Fitting a nanobody to the helices and strands of a NIPSNAP domain protein

The chemical problem at this site was its mix of surfaces. Charged helix residues lay among greasy and aromatic ones, while a neighbouring strand offered backbone groups for hydrogen bonding. A binder had to cover the nonpolar parts without stranding the polar ones. All structures and effects here came from calculation, with nothing measured in a lab.

The target was a NIPSNAP domain-containing protein: MTITVFIRYRIDPHQRDVFEAYAKRWLSIIPRCGGDLIGYFMPHEGTNDVAYGLISFDSLAAYERYRAILRGDAEGRANFALAEEHKLILGEERTFLRNVVAAQ

The starting nanobody, numbered sequentially rather than by an antibody scheme, was: QVQLVESGGGLVQSGDSLRLSCTASGRIVSRYEMGWYRQAPGKRRELVADILVNGSTAYADSVKGRFTISRDNTKDTVYLQMNSLKPEDTAVYYCNADSWPEFKEYWGKGTQVTVSS

Backbone model:
């Protein structure tokens, strides 16, 4: 069963450029670790401190494998460290979602 | 410093229910991603139920609809309610806590669940 991890970030609105650079690094790292990155989404109009990330997995087992690979990935660890150094993410909420699929 | 202690395993018959508990030392259940893994003899350990910090849950296909993960933050405890047990559910069940910002992972020693046909 395909699952999507929906990530809602509350970011420092004074560091949106830094968060965008953070997100750009995930574009290559997450797929390398086995995640199906749907995308990262920056604030555009209105609210200026919320961003989103969506990553899909074919199963909970695929999610488990992704976590293990990411834990050992040097670039992934460096990207997490960059976010922590800048205090870039003020809050992060993750939710498991079920994908709606057309096929039976 | 952090300890996870599982309990509630045992020998049951096919169709029975069991509830596993995992009690943590320290206040980690509300702050960490918590999961139940199982390992049958000769098989790889597999994640069967996972609960995120906000309470969102996901399950392996083999247990979906039968198993329920939940938590009680006031007791620093995670539960696995296992209904309609089958012989293929026989395994040692492990509690796991995982912290992404700190890259820290904690495991319990496991509790045996045996389901006879």
């Amino acid at each position: 069963m395909t699952i999507t991890v929906f990530i809602r970030y509350r970011i420092d609105p004074h560091q949106r450029d830094v968060f965008e650079a953070y997100a750009k690094r995930w574009l290559s790292i997450i797929p390398r670790c086995g995640g199906d990155l749907i995308g990262y989404f920056m604030p555009h109009e209105g609210t200026n401190d919320v961003a989103y990330g969506l990553i899909s997995f074919d199963s909970l087992a695929a999610y488990e494998r992704y976590r293990a690979i990411l834990r050992g990935d040097a670039e992934g660890r460096a990207n997490f460290a960059l976010a922590e150094e800048h205090k870039l993410i003020l809050g992060e909420e993750r939710t498991f979602l079920r994908n709606v699929v057309a096929a039976q | 410093q952090v300890q996870l202690v599982e309990s509630g395993g045992g020998l049951v018959q096919s169709g029975d229910s069991l509830r596993l508990s995992c009690t943590a030392s320290g206040r980690i259940v509300s702050r960490y991603e918590m999961g139940w893994y199982r390992q049958a003899p000769g098989k790889r350990r597999e994640l069967v139920a996972d609960i995120l910090v906000n309470g969102s849950t996901a399950y392996a296909d083999s247990v979906k609809g039968r198993f329920t993960i939940s938590r009680d933050n006031t007791k620093d405890t995670v539960y696995l309610q296992m209904n309609s047990l089958k012989p293929e559910d026989t395994a040692v069940y492990y509690c796991n806590a995982d912290s992404w910002p700190e890259f820290k992972e904690y495991w319990g020693k496991g509790t045996q669940v045996t389901v006879s046909s």

Its CDR2 lay along target strand residues E93 to F96, CDR3 covered helix residues R67, L70, R71 and F80, and CDR1 and the framework met L60, Y63 and E64. This design was the first lead.

The first candidate, S56R in CDR2, came out far behind in the prediction. Serine had rested against target T95 and hydrogen-bonded to the backbone of F96. The variant could not be placed reliably, perhaps because arginine cannot reproduce that short-range hydroxyl bond.

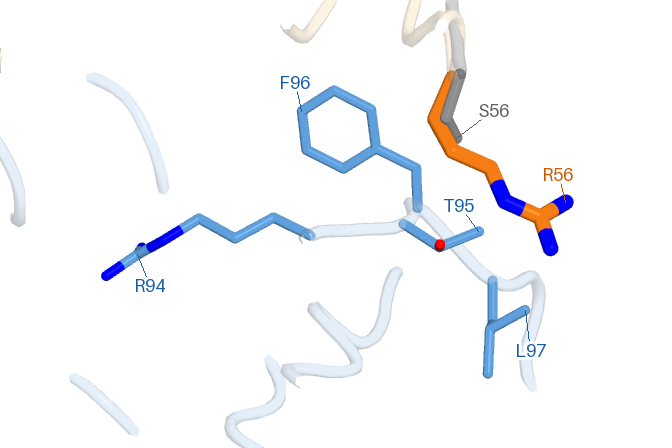
S56R overlaid on the earlier pose near target T95 and F96, with the old side chain gray, the new one orange and target residues blue. Throughout, dashed lines are the polar contacts of just the one model drawn; only those that persist from model to model count as bonds in the text.

L52G, also in CDR2, ranked much worse. Leucine had lain across target R94, T95 and F96. Glycine removed that nonpolar cover, which probably explained why no convincing complex emerged.

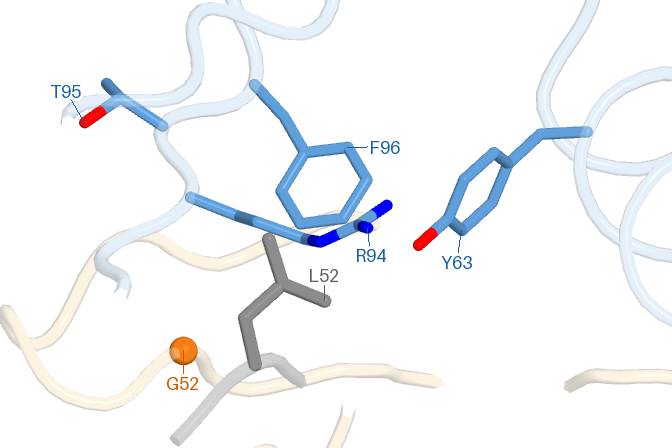
L52G beside target Y63, R94, T95 and F96.

W100G in CDR3 was predicted to impair binding severely. The indole had spanned target R67, L70 and F80, a mixed patch suited to a broad ring. Without it, the binding mode was uncertain.

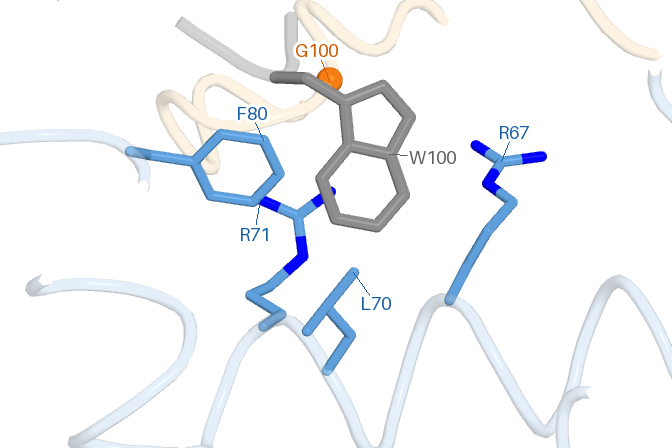
W100G overlaid on the earlier pose among target R67, L70, R71 and F80.

With F103L in CDR3, the ranking was essentially unchanged, and the swap was not kept. Leucine preserved phenylalanine's contacts with target R77 and F80 but lost those with R71, including a backbone hydrogen bond. Aromaticity appeared dispensable here.

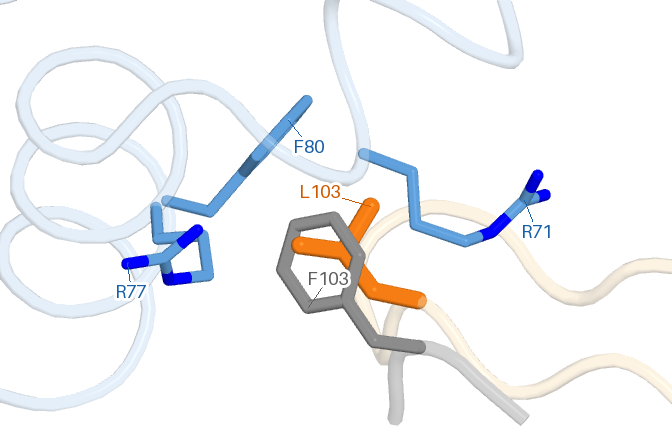
F103L with target R71, R77 and F80.

A58E in CDR2 fell far behind in the prediction. Alanine's methyl had sat against target F96, and glutamate yielded no dependable pose. A larger, charged group plausibly fitted poorly beside that ring.

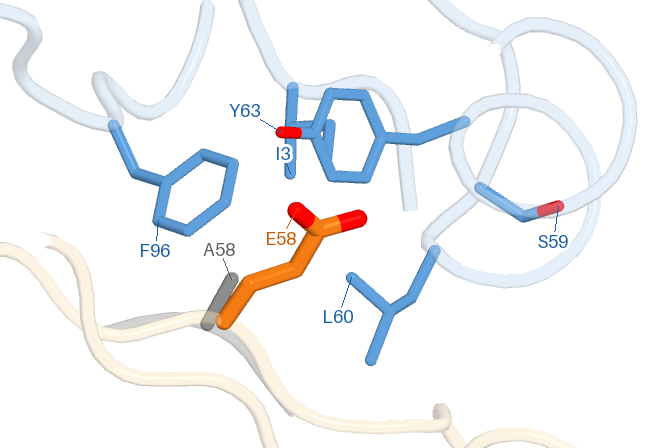
A58E overlaid on the earlier pose near target L60, Y63 and F96.

S56A/A58F/F103R ranked much worse too, again without a trustworthy complex. It removed the hydroxyl bonded to target F96, added bulk beside that residue, and put a positive charge near target R71 and R77. Any of these could have been responsible.

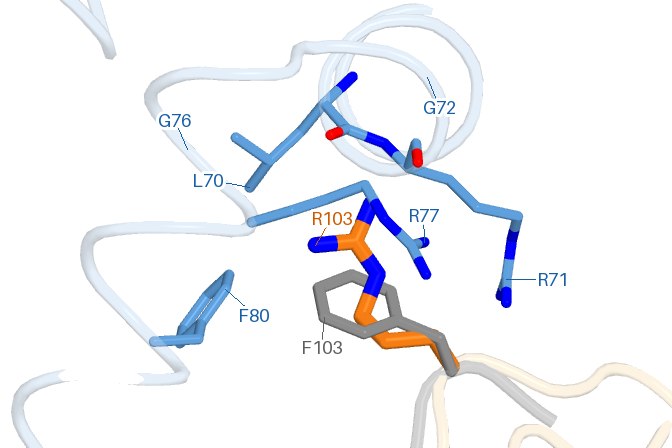
F103R overlaid on the earlier pose near target R71, R77 and F80.

For Y59P in CDR2, the prediction was a large loss of binding. Tyrosine had only grazed target L60, so contacts hardly explained why the pose became uncertain. Proline may have distorted the nanobody's own backbone.

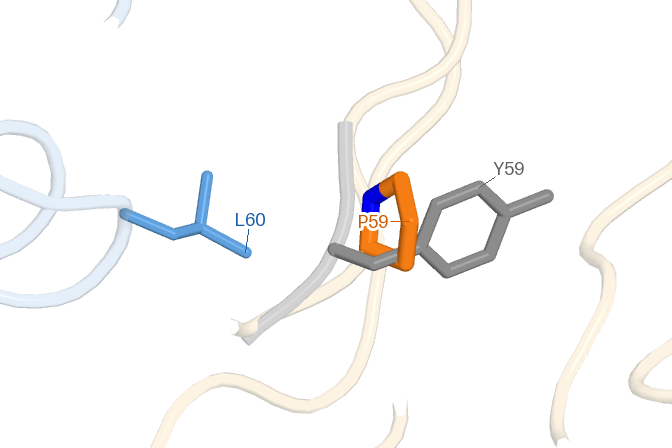
Y59P overlaid on the earlier pose beside target L60.

E33V/D98W/F103N ranked far worse, and the nanobody docked differently. In CDR1, E33 had hydrogen-bonded to target Y63 and paired with R67, whereas valine touched E64. In CDR3, tryptophan lay against target R67, A68 and R71 without aspartate's salt bridges, and N103 found no stable partner. The individual effects could not be separated.

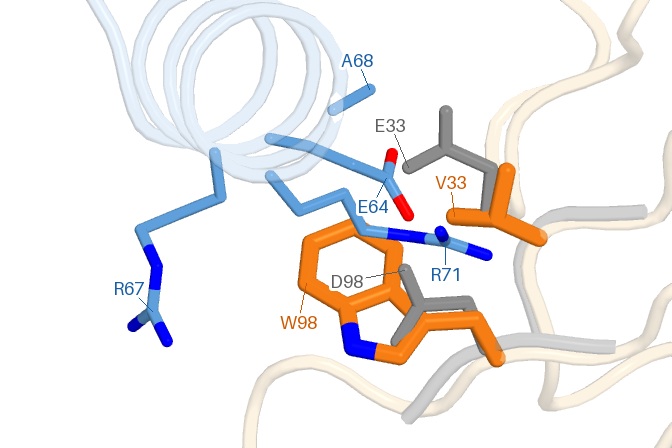
D98W and E33V near target E64, R67, A68 and R71, with the old binder overlaid on the new pose.

T57A in CDR2 came out ahead in the prediction and became the current lead. Both threonine and alanine merely brushed target F96, leaving the gain unexplained by contacts.

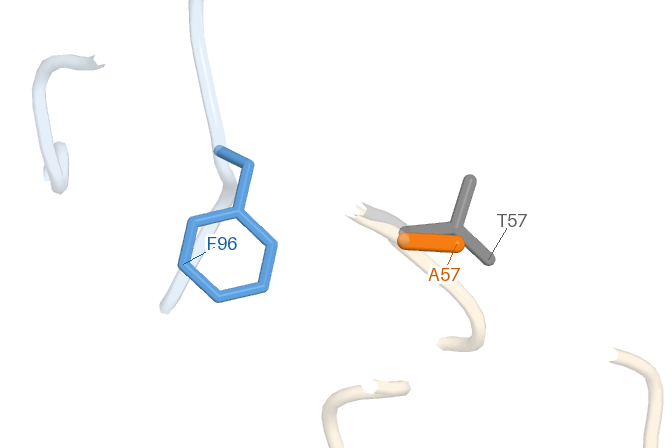
T57A beside target F96.

V53T/N54S/P101I was predicted to improve binding further and took over as the current lead. In CDR2, valine had made no lasting contact, but threonine hydrogen-bonded to the backbone of target R94. S54 gave up asparagine's bond to target E93, kept those to T95 and the R94 backbone, and added a bond between its own backbone and that of R94. Small hydroxyl residues seemed well matched to this strand.

In CDR3, proline had touched target F80, whereas I101 reached I89, G91 and E92. Binder N96 also gained a hydrogen bond to target R67, while F103 lost its L70 contact and its backbone bond to R71. No single swap could be credited.

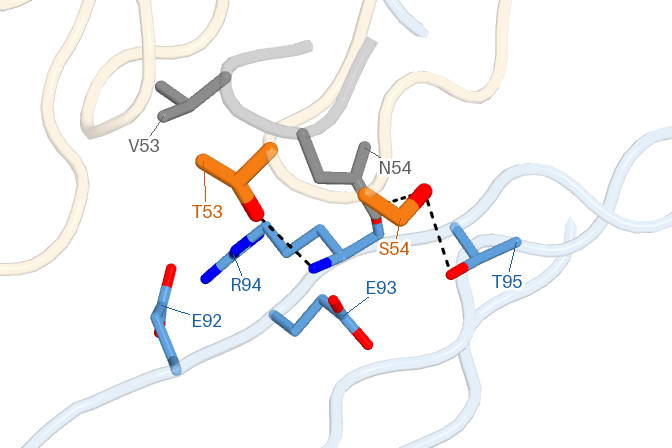
N54S and V53T along target E92 to T95.

L52F/T53L/W100F landed far behind the current lead in the prediction. F52 kept leucine's contacts and added target V5, but L53 lost the bond to R94. F100 touched target R71 and F80, giving up tryptophan's reach to R67, L70 and R94. Binder S54 also lost its backbone pairing and its hold on target T95. Weaker strand bonding and thinner helix coverage may both have contributed.

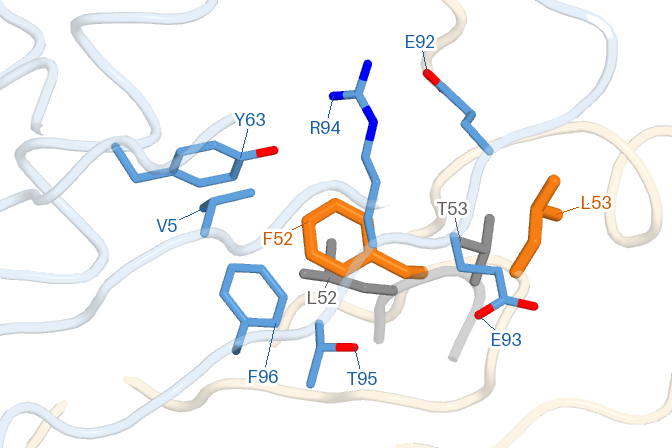
L52F and T53L near target V5 and R94 to F96.

S56I ranked much worse. Isoleucine still touched target T95 but had no hydroxyl for the F96 backbone, suggesting that nonpolar contact could not replace that bond.

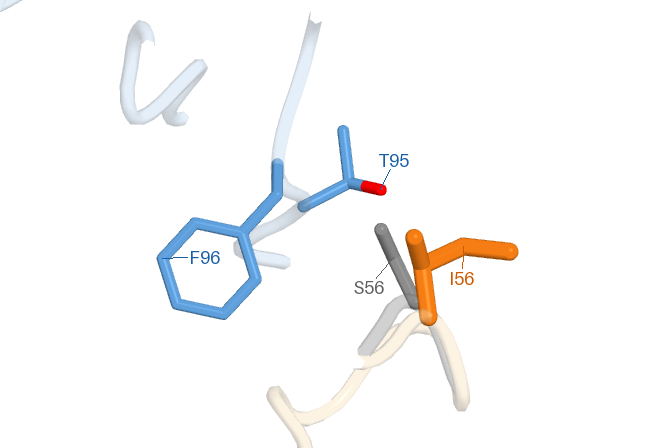
S56I with target T95 and F96.

D98N ranked better and was carried forward as the current lead. Aspartate had formed salt bridges with target R67 and R71, while asparagine stayed against R67 and hydrogen-bonded to R71. Binder W100 gained contact with R71, and binder D50 lost its salt bridge to R67. With binder E33 and E105 also near these arginines, a neutral amide may have eased crowding of negative charge.

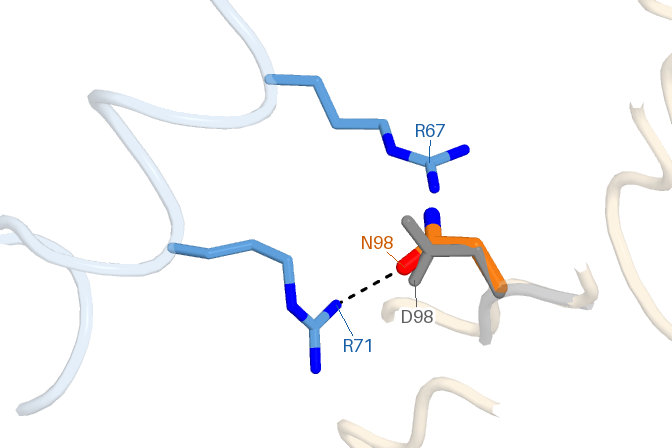
D98N with target R67 and R71.

I101Y was predicted to impair binding sharply. Tyrosine hydrogen-bonded to target E92 and still touched I89, but left G91. Binder D50 regained its salt bridge and F103 its backbone bond, yet T53 lost its bond to target R94, L47 its backbone bond to E64, and E33 its packing against Y63. The larger ring may have shifted the whole interface.

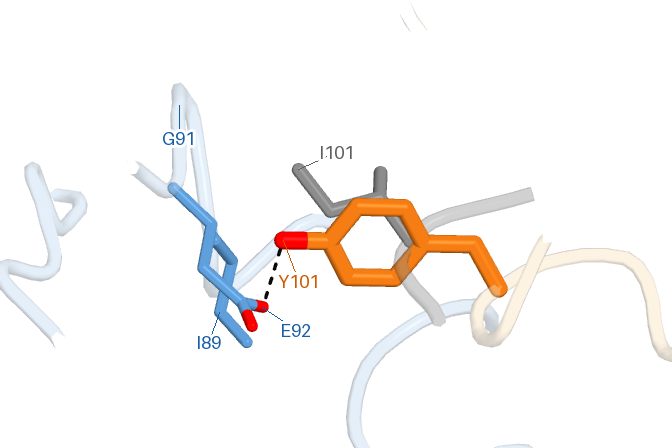
I101Y with target I89, G91 and E92.

T53V/N98D/I101T came out far behind in the prediction. Neither V53 nor T101 held a steady contact, and S54 lost its backbone pairing with target R94 and its grip on T95. Salt bridges returned at binder D98 and D50, and binder D61 and K64 met target M1, but these evidently did not compensate. The earlier single swap suggested that N98D accounted for some of the loss.

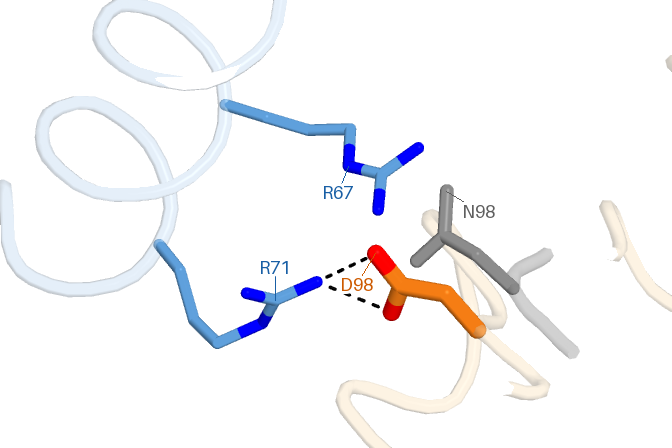
N98D with target R67 and R71.

S56D ranked worse. Aspartate stayed against target T95 but lost the bond to the F96 backbone, and binder S54 lost its bond to T95. Like arginine and isoleucine, it apparently could not stand in for serine's small hydroxyl.

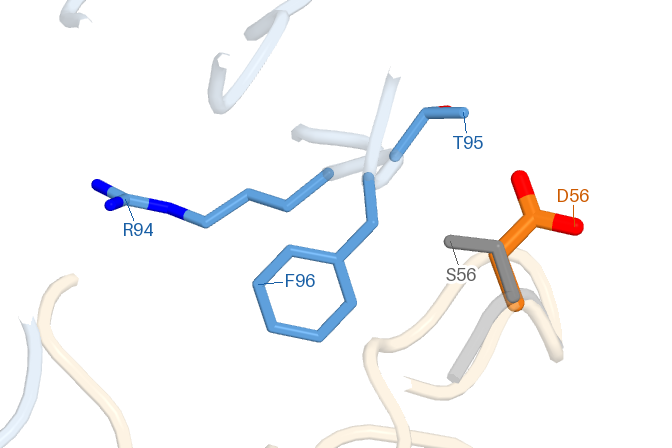
S56D near target R94, T95 and F96.

The best design overall carried V53T/N54S/T57A/D98N/P101I. It ranked far better than the start, with a confidently predicted interface.

Its sequence was: QVQLVESGGGLVQSGDSLRLSCTASGRIVSRYEMGWYRQAPGKRRELVADILTSGSAAYADSVKGRFTISRDNTKDTVYLQMNSLKPEDTAVYYCNANSWIEFKEYWGKGTQVTVSS

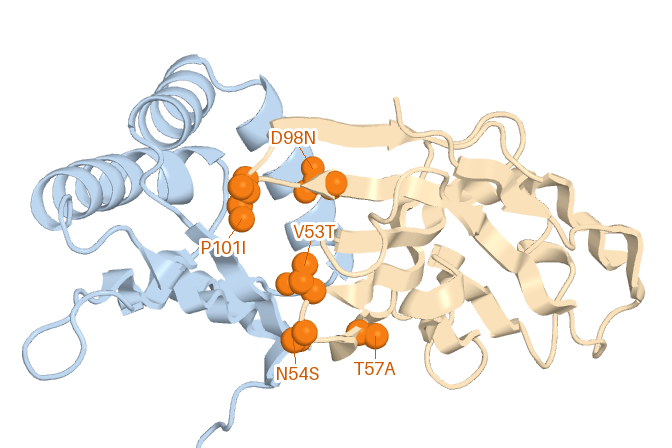
The final complex, with the target pale blue, the binder pale orange and side chains that differ from the start as orange spheres.

Along the target's strand, the predictions favored small hydrogen-bonding side chains: serine at binder 56 most clearly, and T53 and S54 as part of a joint change. Beside them, they favored leucine at 52 for nonpolar cover and alanine at 57 and 58. Over the helices, they favored tryptophan at binder 100, a hydrophobic residue such as phenylalanine or leucine at 103, and neutral asparagine at 98, with E33 and E105 remaining as charged partners for the target's arginines. Isoleucine at binder 101 was the preferred fit against target I89 to E92.

The changes to avoid, by these predictions, were glycine at binder 52 or 100, replacing S56, glutamate at 58, proline at 59 and tyrosine at 101. Extra salt bridges were no guarantee of better predicted binding, and variants that lost hydrogen bonds to the target's R94 to F96 backbone consistently ranked worse.